Interviewer: The target is Cupin, from Caballeronia, possibly a single domain of it: MVKLFRLSLRLMLSGVLLGSITPNQASAQDAAVAAPKAEQKVLLDNDKVRVVDNRFEPGTELENASRGYRVARALKGGTLIRIYANGKKETIEWKTGEVKYLEPSDPFKLRNVGKTEVVVYVVNLK

The starting minibinder is: MSIEEIMIKKSVEFFQKHPSIFENADDDTLSYIAFRIMFKIYKKNPDISNKQFFYYIEEVFDILKEIREEYKEYLKELNQ

Predicted complex (target, then binder):
């Protein structure tokens, strides 16, 4: 019975259970549910490279501004997702100490979906 | 109660407290809400591995999407 939830939800919404829920119960607190921002520090920026330290507490995200070639190392590993403008998501796993060469892509948000802080050191190539 | 039953319970509880969010929430908003729900569950179940935690967030996200779809259909019926 993998789908017992869906049966219960349909019963709740189809009127047997839903009589206790009204569509008018909005509150001001419902209006602002957004992921908090991760911390980015620019460590070095010259005509050859831009080096950043990206620190993601759990649930935080980094707005995507950059999509060039880059080398990255996980100083603290974990699980990030890329969230593209069209809603597509990609899972990016980092082992602590792992190095990746990353190629340009469409713009994306980057969110920490793990339990612990993720720290990625990135050398963007100009 | 299984972890799946807890995920459903907490998702429905969130909907019951905040139904207006489900009227207009996009997938990005629901994905973040799924994280918040699962992080609260994790705090009471700290043995969940990092890999399980991520997979459970995706399950909660699927639950929230189903709630959104059914709620929007309910609202359409109310406005008929």
């Amino acid at each position: 019975m993998v789908k017992l939830f869906r049966l219960s939800l349909r019963l709740m919404l189809s009127g047997v259970l839903l009589g206790s829920i009204t569509p008018n119960q909005a509150s001001a607190q419902d209006a602002a549910v957004a992921a908090p921002k991760a911390e980015q520090k620019v460590l070095l920026d010259n005509d050859k490279v831009r080096v950043v330290d990206n620190r993601f507490e759990p649930g935080t995200e980094l707005e995507n501004a950059s999509r060039g070639y880059r080398v990255a190392r996980a100083l603290k590993g974990g699980t990030l997702i890329r969230i593209y403008a069209n809603g597509k998501k990609e899972t990016i796993e980092w082992k602590t100490g792992e190095v990746k060469y990353l190629e340009p892509s469409d713009p994306f948000k980057l969110r920490n979906v793990g339990k612990t802080e993720v720290v990625v050191y990135v050398v963007n190539l100009k | 109660m299984s972890i799946e039953e807890i995920m459903i319970k907490k998702s429905v509880e969130f909907f019951q407290k905040h139904p207006s969010i489900f009227e207009n929430a996009d997938d990005d908003t629901l994905s973040y809400i799924a994280f918040r729900i699962m992080f609260k569950i994790y705090k009471k179940n700290p043995d969940i591995s990092n890999k399980q935690f991520f997979y459970y967030i995706e399950e909660v996200f699927d639950i929230l999407k189903e709630i959104r779809e059914e709620y929007k259909e309910y609202l359409k019926e109310l406005n008929q």

Designer: All structures and binding effects here come from computation, not measurement.

Interviewer: What does Ser31Tyr do in the first round?

Designer: It outperforms the starting design in silico and becomes the parent sequence. The serine, in binder helix 3, only grazes target Lys89 and Arg111. Tyrosine rests against Ile81 and Lys89, probably covering greasy surface that serine cannot reach.

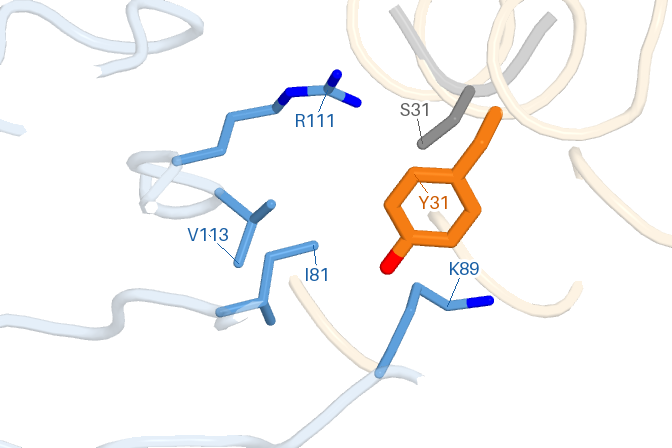
Ser31Tyr is shown with the old side chain gray, the new one orange, and target Ile81, Lys89, Arg111 and Val113 blue. Each close-up shows one of several predicted models, with close polar atoms joined by dashes; the description keeps to bonds found in a majority of the models.

Interviewer: What about Phe39Trp, also in helix 3?

Designer: It is predicted to be severely damaging. Phenylalanine lies against target Pro58 and Lys115, while the variant has no reliable placement. The double ring may be too bulky here.

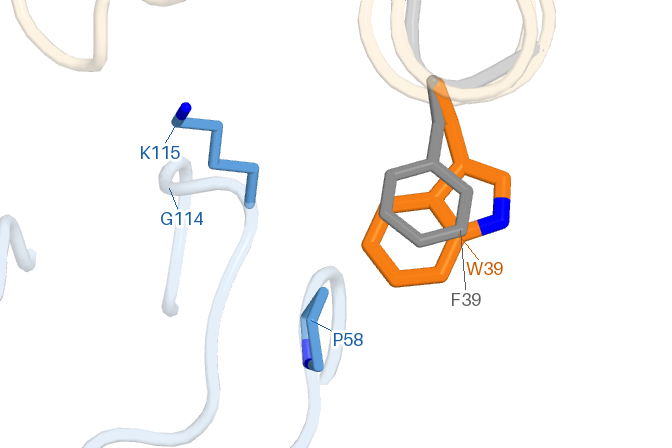
Phe39Trp is laid onto the parent's pose near target Pro58, Gly114 and Lys115.

Interviewer: And Phe35Met+Phe61Tyr?

Designer: The pair underperforms badly in silico, with no dependable binding arrangement. Binder Phe35, in helix 3, covers target Pro58, Gly59 and Val113, whereas Phe61, in helix 4, only brushes Lys89. Losing the ring at 35 is a plausible cause, but neither change appears alone.

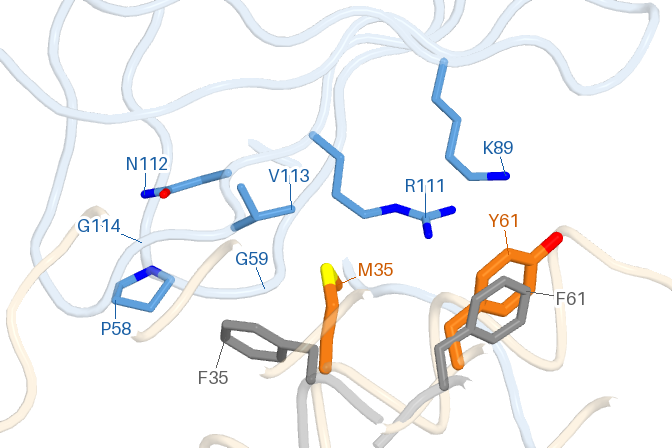
Phe35Met+Phe61Tyr is shown with target residues including Pro58, Gly59, Lys89 and Val113.

Interviewer: How does Ile21Lys+Tyr31Phe fare?

Designer: It underperforms in silico, and its placement is uncertain. A charge replaces the helix 2 isoleucine touching target Asp30, and the ring beside target Ile81 and Lys89 loses its hydroxyl. Either could be responsible.

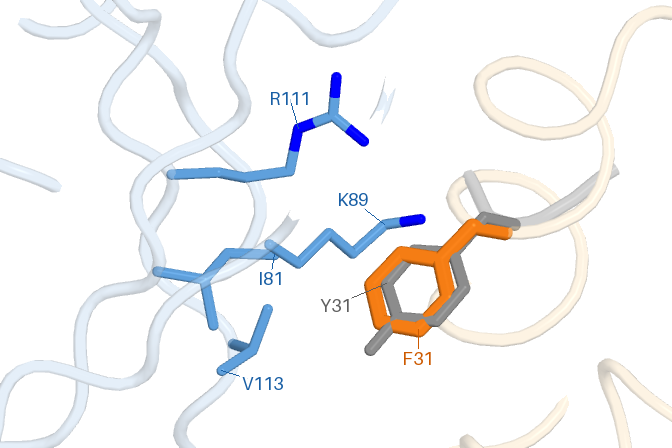
Tyr31Phe is shown with target Ile81, Lys89, Arg111 and Val113.

Interviewer: What happens with Lys17Arg+Tyr32Phe?

Designer: This is predicted to be tolerated, without gain, so the parent sequence stays. In helix 1, arginine trades lysine's faint contact with target Ala26 for a salt bridge to Asp30, but binder Ser20 and Ile21 lose touch with that aspartate. In helix 3, phenylalanine keeps tyrosine's contacts with target Val33 through Pro36 and Gly59, suggesting the hydroxyl is dispensable.

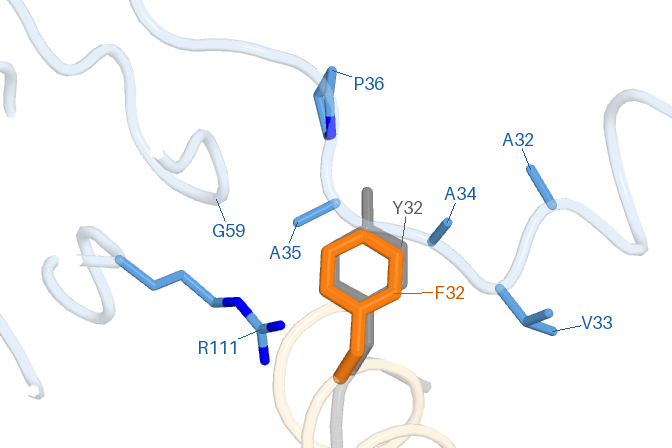
Tyr32Phe is shown with target residues including Val33, Ala34, Ala35, Pro36 and Gly59.

Interviewer: And Phe39Ile+Phe54Leu?

Designer: The pair performs about level with the parent sequence in silico and is not kept. Isoleucine gives up the contacts with target Pro58 and Lys115. In helix 4, leucine only skims Thr79, Thr91 and Val113, where phenylalanine leans on Ile81 and Val113. The contacts don't explain why these losses cost so little.

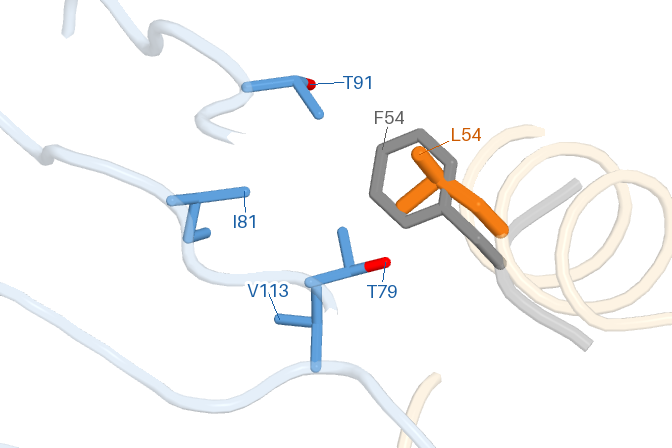
Phe54Leu is shown with target Thr79, Ile81, Thr91 and Val113.

Interviewer: What does Tyr32Leu do?

Designer: The predicted damage is heavy. Tyrosine spreads across the target's Val33 to Pro36 loop, and with leucine no convincing complex emerges. Since phenylalanine keeps those contacts, a flat ring seems to matter beyond simple greasiness.

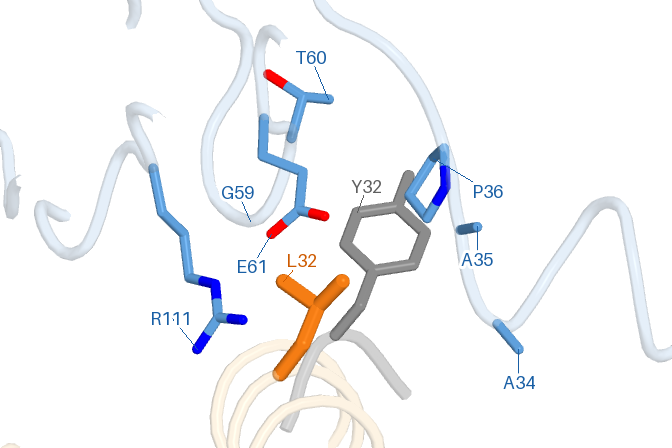
Tyr32Leu is shown with target residues including Ala34, Ala35, Pro36 and Gly59.

Interviewer: How about Tyr31Ile+Ser49Ala?

Designer: It underperforms by a wide margin in silico, without a settled placement. Branched isoleucine may not reach target Ile81 and Lys89 as tyrosine does. Binder Ser49, in a loop, hardly meets target Lys115, but its replacement could also contribute.

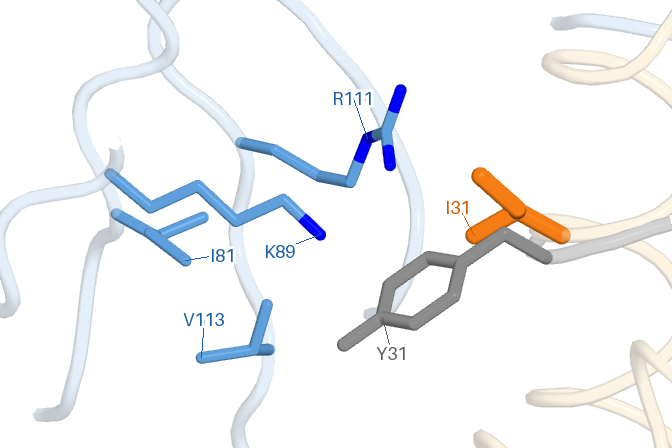
Tyr31Ile is shown with target Ile81, Lys89, Arg111 and Val113.

Interviewer: And Ile48His, in that same loop?

Designer: That change is predicted to be damaging. Both residues make a backbone hydrogen bond to target Lys115, so the contacts leave the decline unexplained.

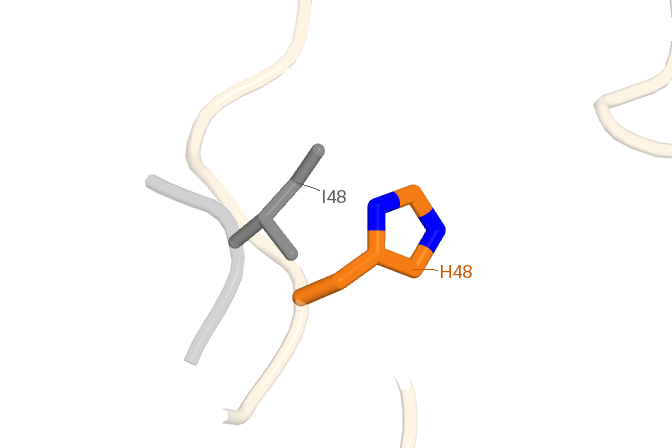
Ile48His is shown with no target residue close enough to draw.

Interviewer: What comes of Phe35Trp?

Designer: It is predicted to be advantageous and joins the parent sequence. Tryptophan preserves the packing against target Pro58, Gly59 and Val113, and adds hydrogen bonding to the backbone of Val113 and Gly114. Its ring NH, which phenylalanine lacks, probably helps anchor it. Nearby, binder Asp28 gains contact with target Ile83, while binder Phe53 and Ile57 leave Val113.

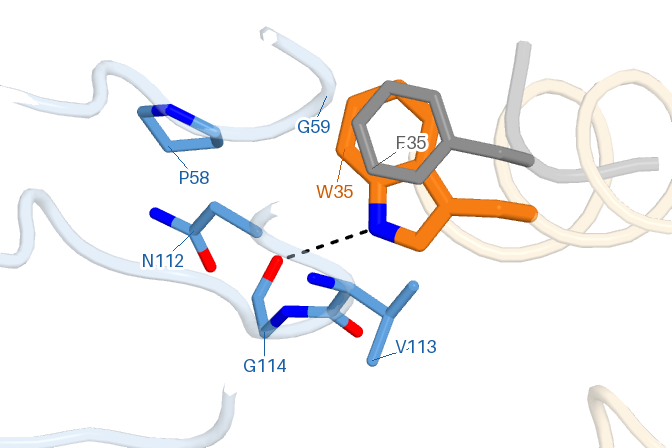
Phe35Trp is shown with target Pro58, Gly59, Asn112, Val113 and Gly114.

Interviewer: And Phe39Tyr+Asn50Asp?

Designer: Together they outperform the parent sequence in silico, and both are carried forward. Tyrosine keeps phenylalanine's contacts with target Pro58 and Lys115. In helix 4, aspartate turns asparagine's hydrogen bond with Lys115 into a salt bridge. That charge pairing could explain the gain, though the two changes cannot be separated.

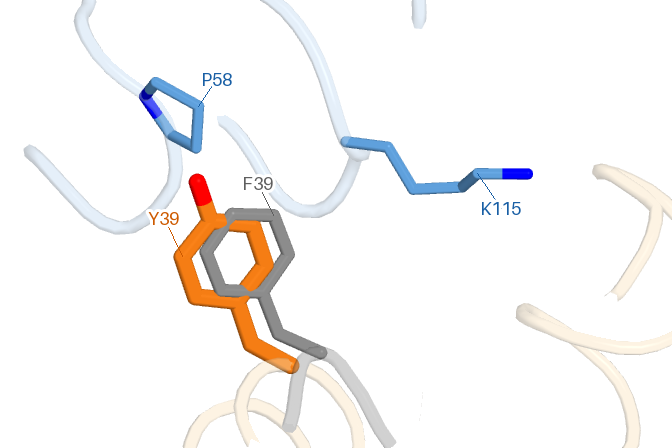
Phe39Tyr is shown with target Pro58 and Lys115.

Interviewer: What about Asp28Leu+Phe61Pro?

Designer: This combination is predicted to be highly damaging and yields no trustworthy complex. Leucine cannot make the salt bridges that Asp28, in helix 3, forms with target Lys109 and Arg111. Phe61 scarcely reaches the target, but proline could disrupt helix 4, so either change may be at fault.

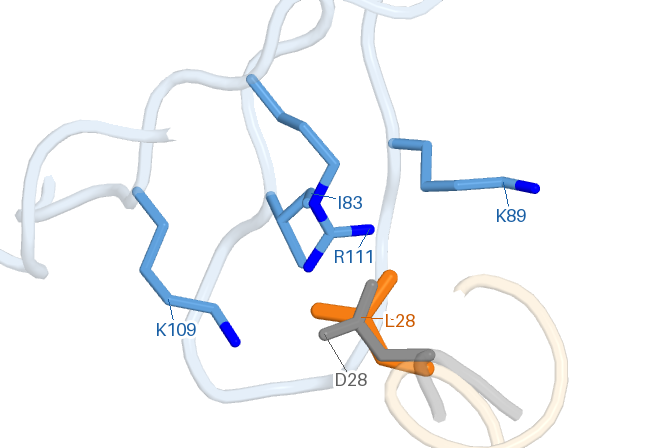
Asp28Leu is laid onto the parent's pose near target Ile83, Lys89, Lys109 and Arg111.

Interviewer: How does Phe53Asp fare?

Designer: In silico, it underperforms sharply. The helix 4 phenylalanine sits against target Gly114 and Lys115, whereas aspartate only grazes the lysine. This position apparently needs nonpolar surface against the target loop more than an opposite charge.

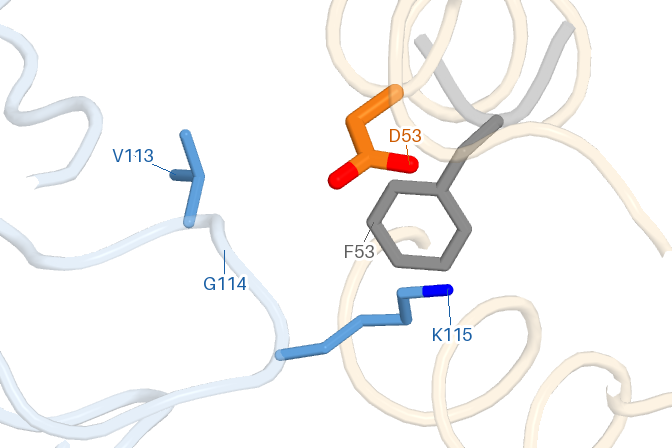
Phe53Asp is shown with target Val113, Gly114 and Lys115.

Interviewer: And Tyr32Arg?

Designer: Severe damage is predicted, and the binder's placement becomes unreliable. Tyrosine contacts target Ala34, Ala35, Pro36 and Arg111. Arginine removes the aromatic ring, as leucine does, and may also repel Arg111.

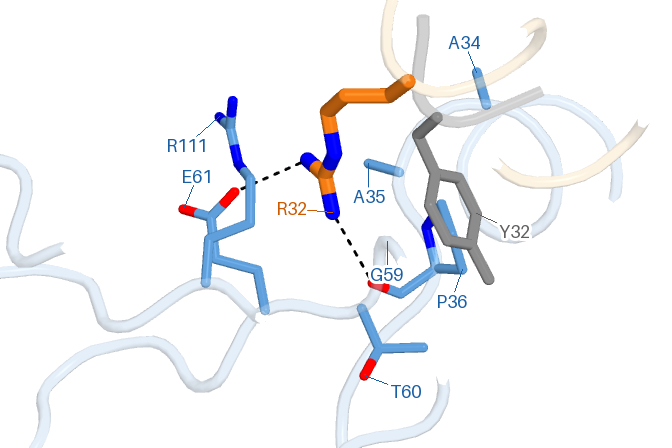
Tyr32Arg is shown with target residues including Ala34, Ala35, Pro36 and Arg111.

Interviewer: What does His18Tyr+Glu69Asp do?

Designer: It is predicted to be tolerated but no better, leaving the parent sequence unchanged. In the loop after helix 1, tyrosine exchanges histidine's hydrogen bond to target Asp30 for packing against Ser27 and Ala31, perhaps an even trade. Position 69, in helix 4, goes from no lasting contact to brushing target Arg6.

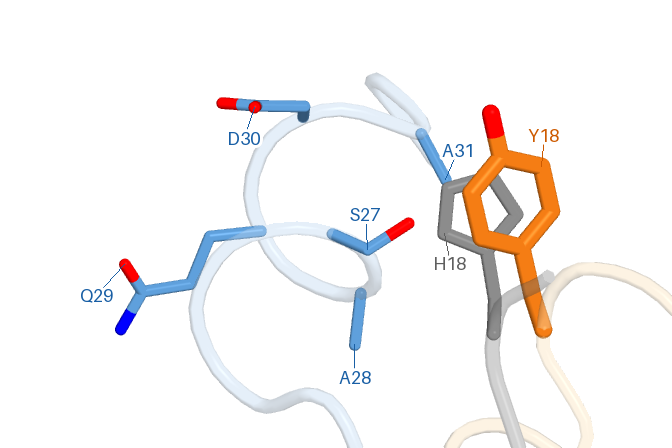
His18Tyr is shown with target Ser27 through Ala31.

Interviewer: And His18Leu+Phe53Glu?

Designer: These underperform greatly in silico, with no credible arrangement on the target. Leucine cannot keep histidine's hydrogen bond to target Asp30, and glutamate replaces the ring against Gly114 and Lys115. The aspartate result makes position 53 the likelier culprit, without proving it.

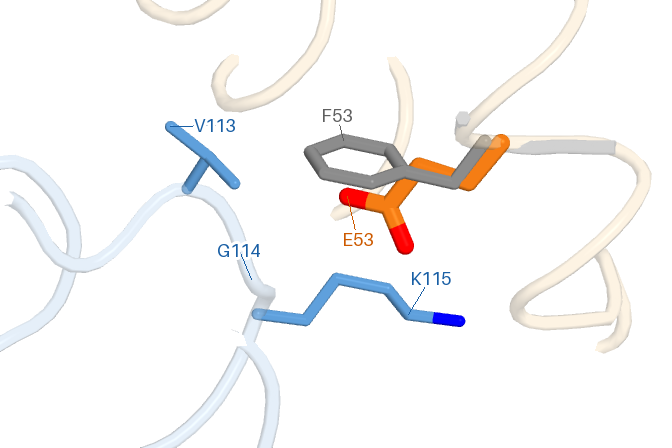
Phe53Glu is laid onto the parent's pose near target Val113, Gly114 and Lys115.

Interviewer: What happens with Tyr42Gln?

Designer: The prediction is that it is damaging. This helix 3 position still touches target Lys115, but glutamine may shelter the lysine's carbon chain less well than a ring does. Elsewhere, binder Tyr71 loses contact with target Leu17.

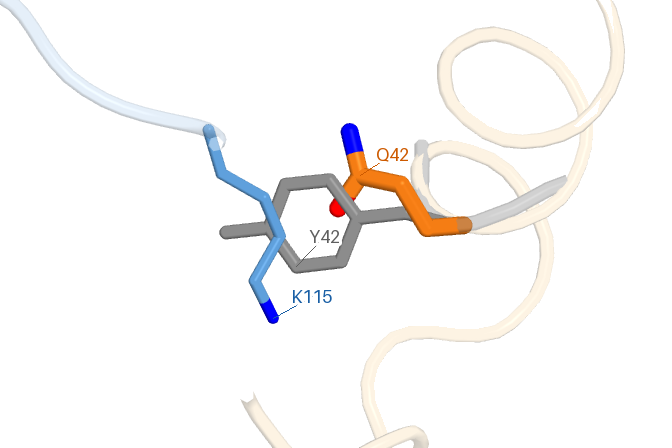
Tyr42Gln is shown with target Lys115.

Interviewer: Which design comes out best overall?

Designer: The one carrying Ser31Tyr+Phe35Trp+Phe39Tyr+Asn50Asp, which far outperforms the start in silico and has a confidently predicted interface.

Its sequence is: MSIEEIMIKKSVEFFQKHPSIFENADDDTLYYIAWRIMYKIYKKNPDISDKQFFYYIEEVFDILKEIREEYKEYLKELNQ

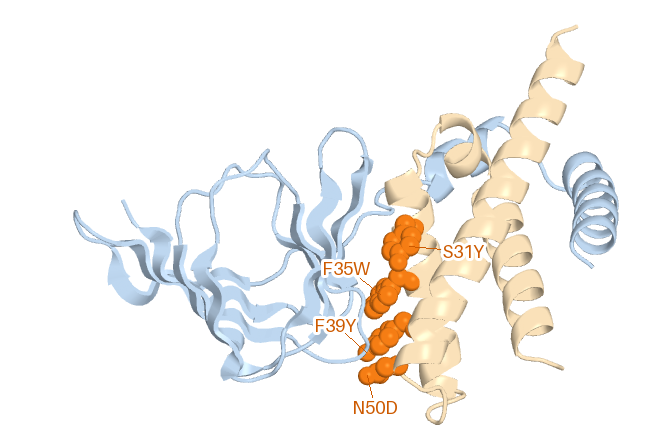
The final complex shows the target in pale blue, the binder in pale orange, and side chains that differ from the start as orange spheres.

Interviewer: So what does this target want from a binder?

Designer: The predictions favor an aromatic face on helix 3: tyrosine at 31 against target Ile81 and Lys89, tyrosine or phenylalanine at 32 across Ala34 to Pro36, and tryptophan at 35, packing on Pro58 and Val113 while hydrogen bonding to backbone.

Around target Lys115, they favor binder Tyr42, Phe53 and Ile48, along with the pairing of Tyr39 and Asp50. Binder Asp28 complements target Lys109 and Arg111, although its contribution is never isolated. In the model, binder Ile8, Val12, Phe15, Ile63 and Ile67 also cover the target's greasy helix from Phe5 to Leu17, but no round tests them.

The predictions argue against leucine or arginine at 32, tryptophan at 39, glutamine at 42, histidine at 48 and acids at 53. Near Lys115, a negative charge appears useful in place of a polar contact, but costly in place of a packed ring.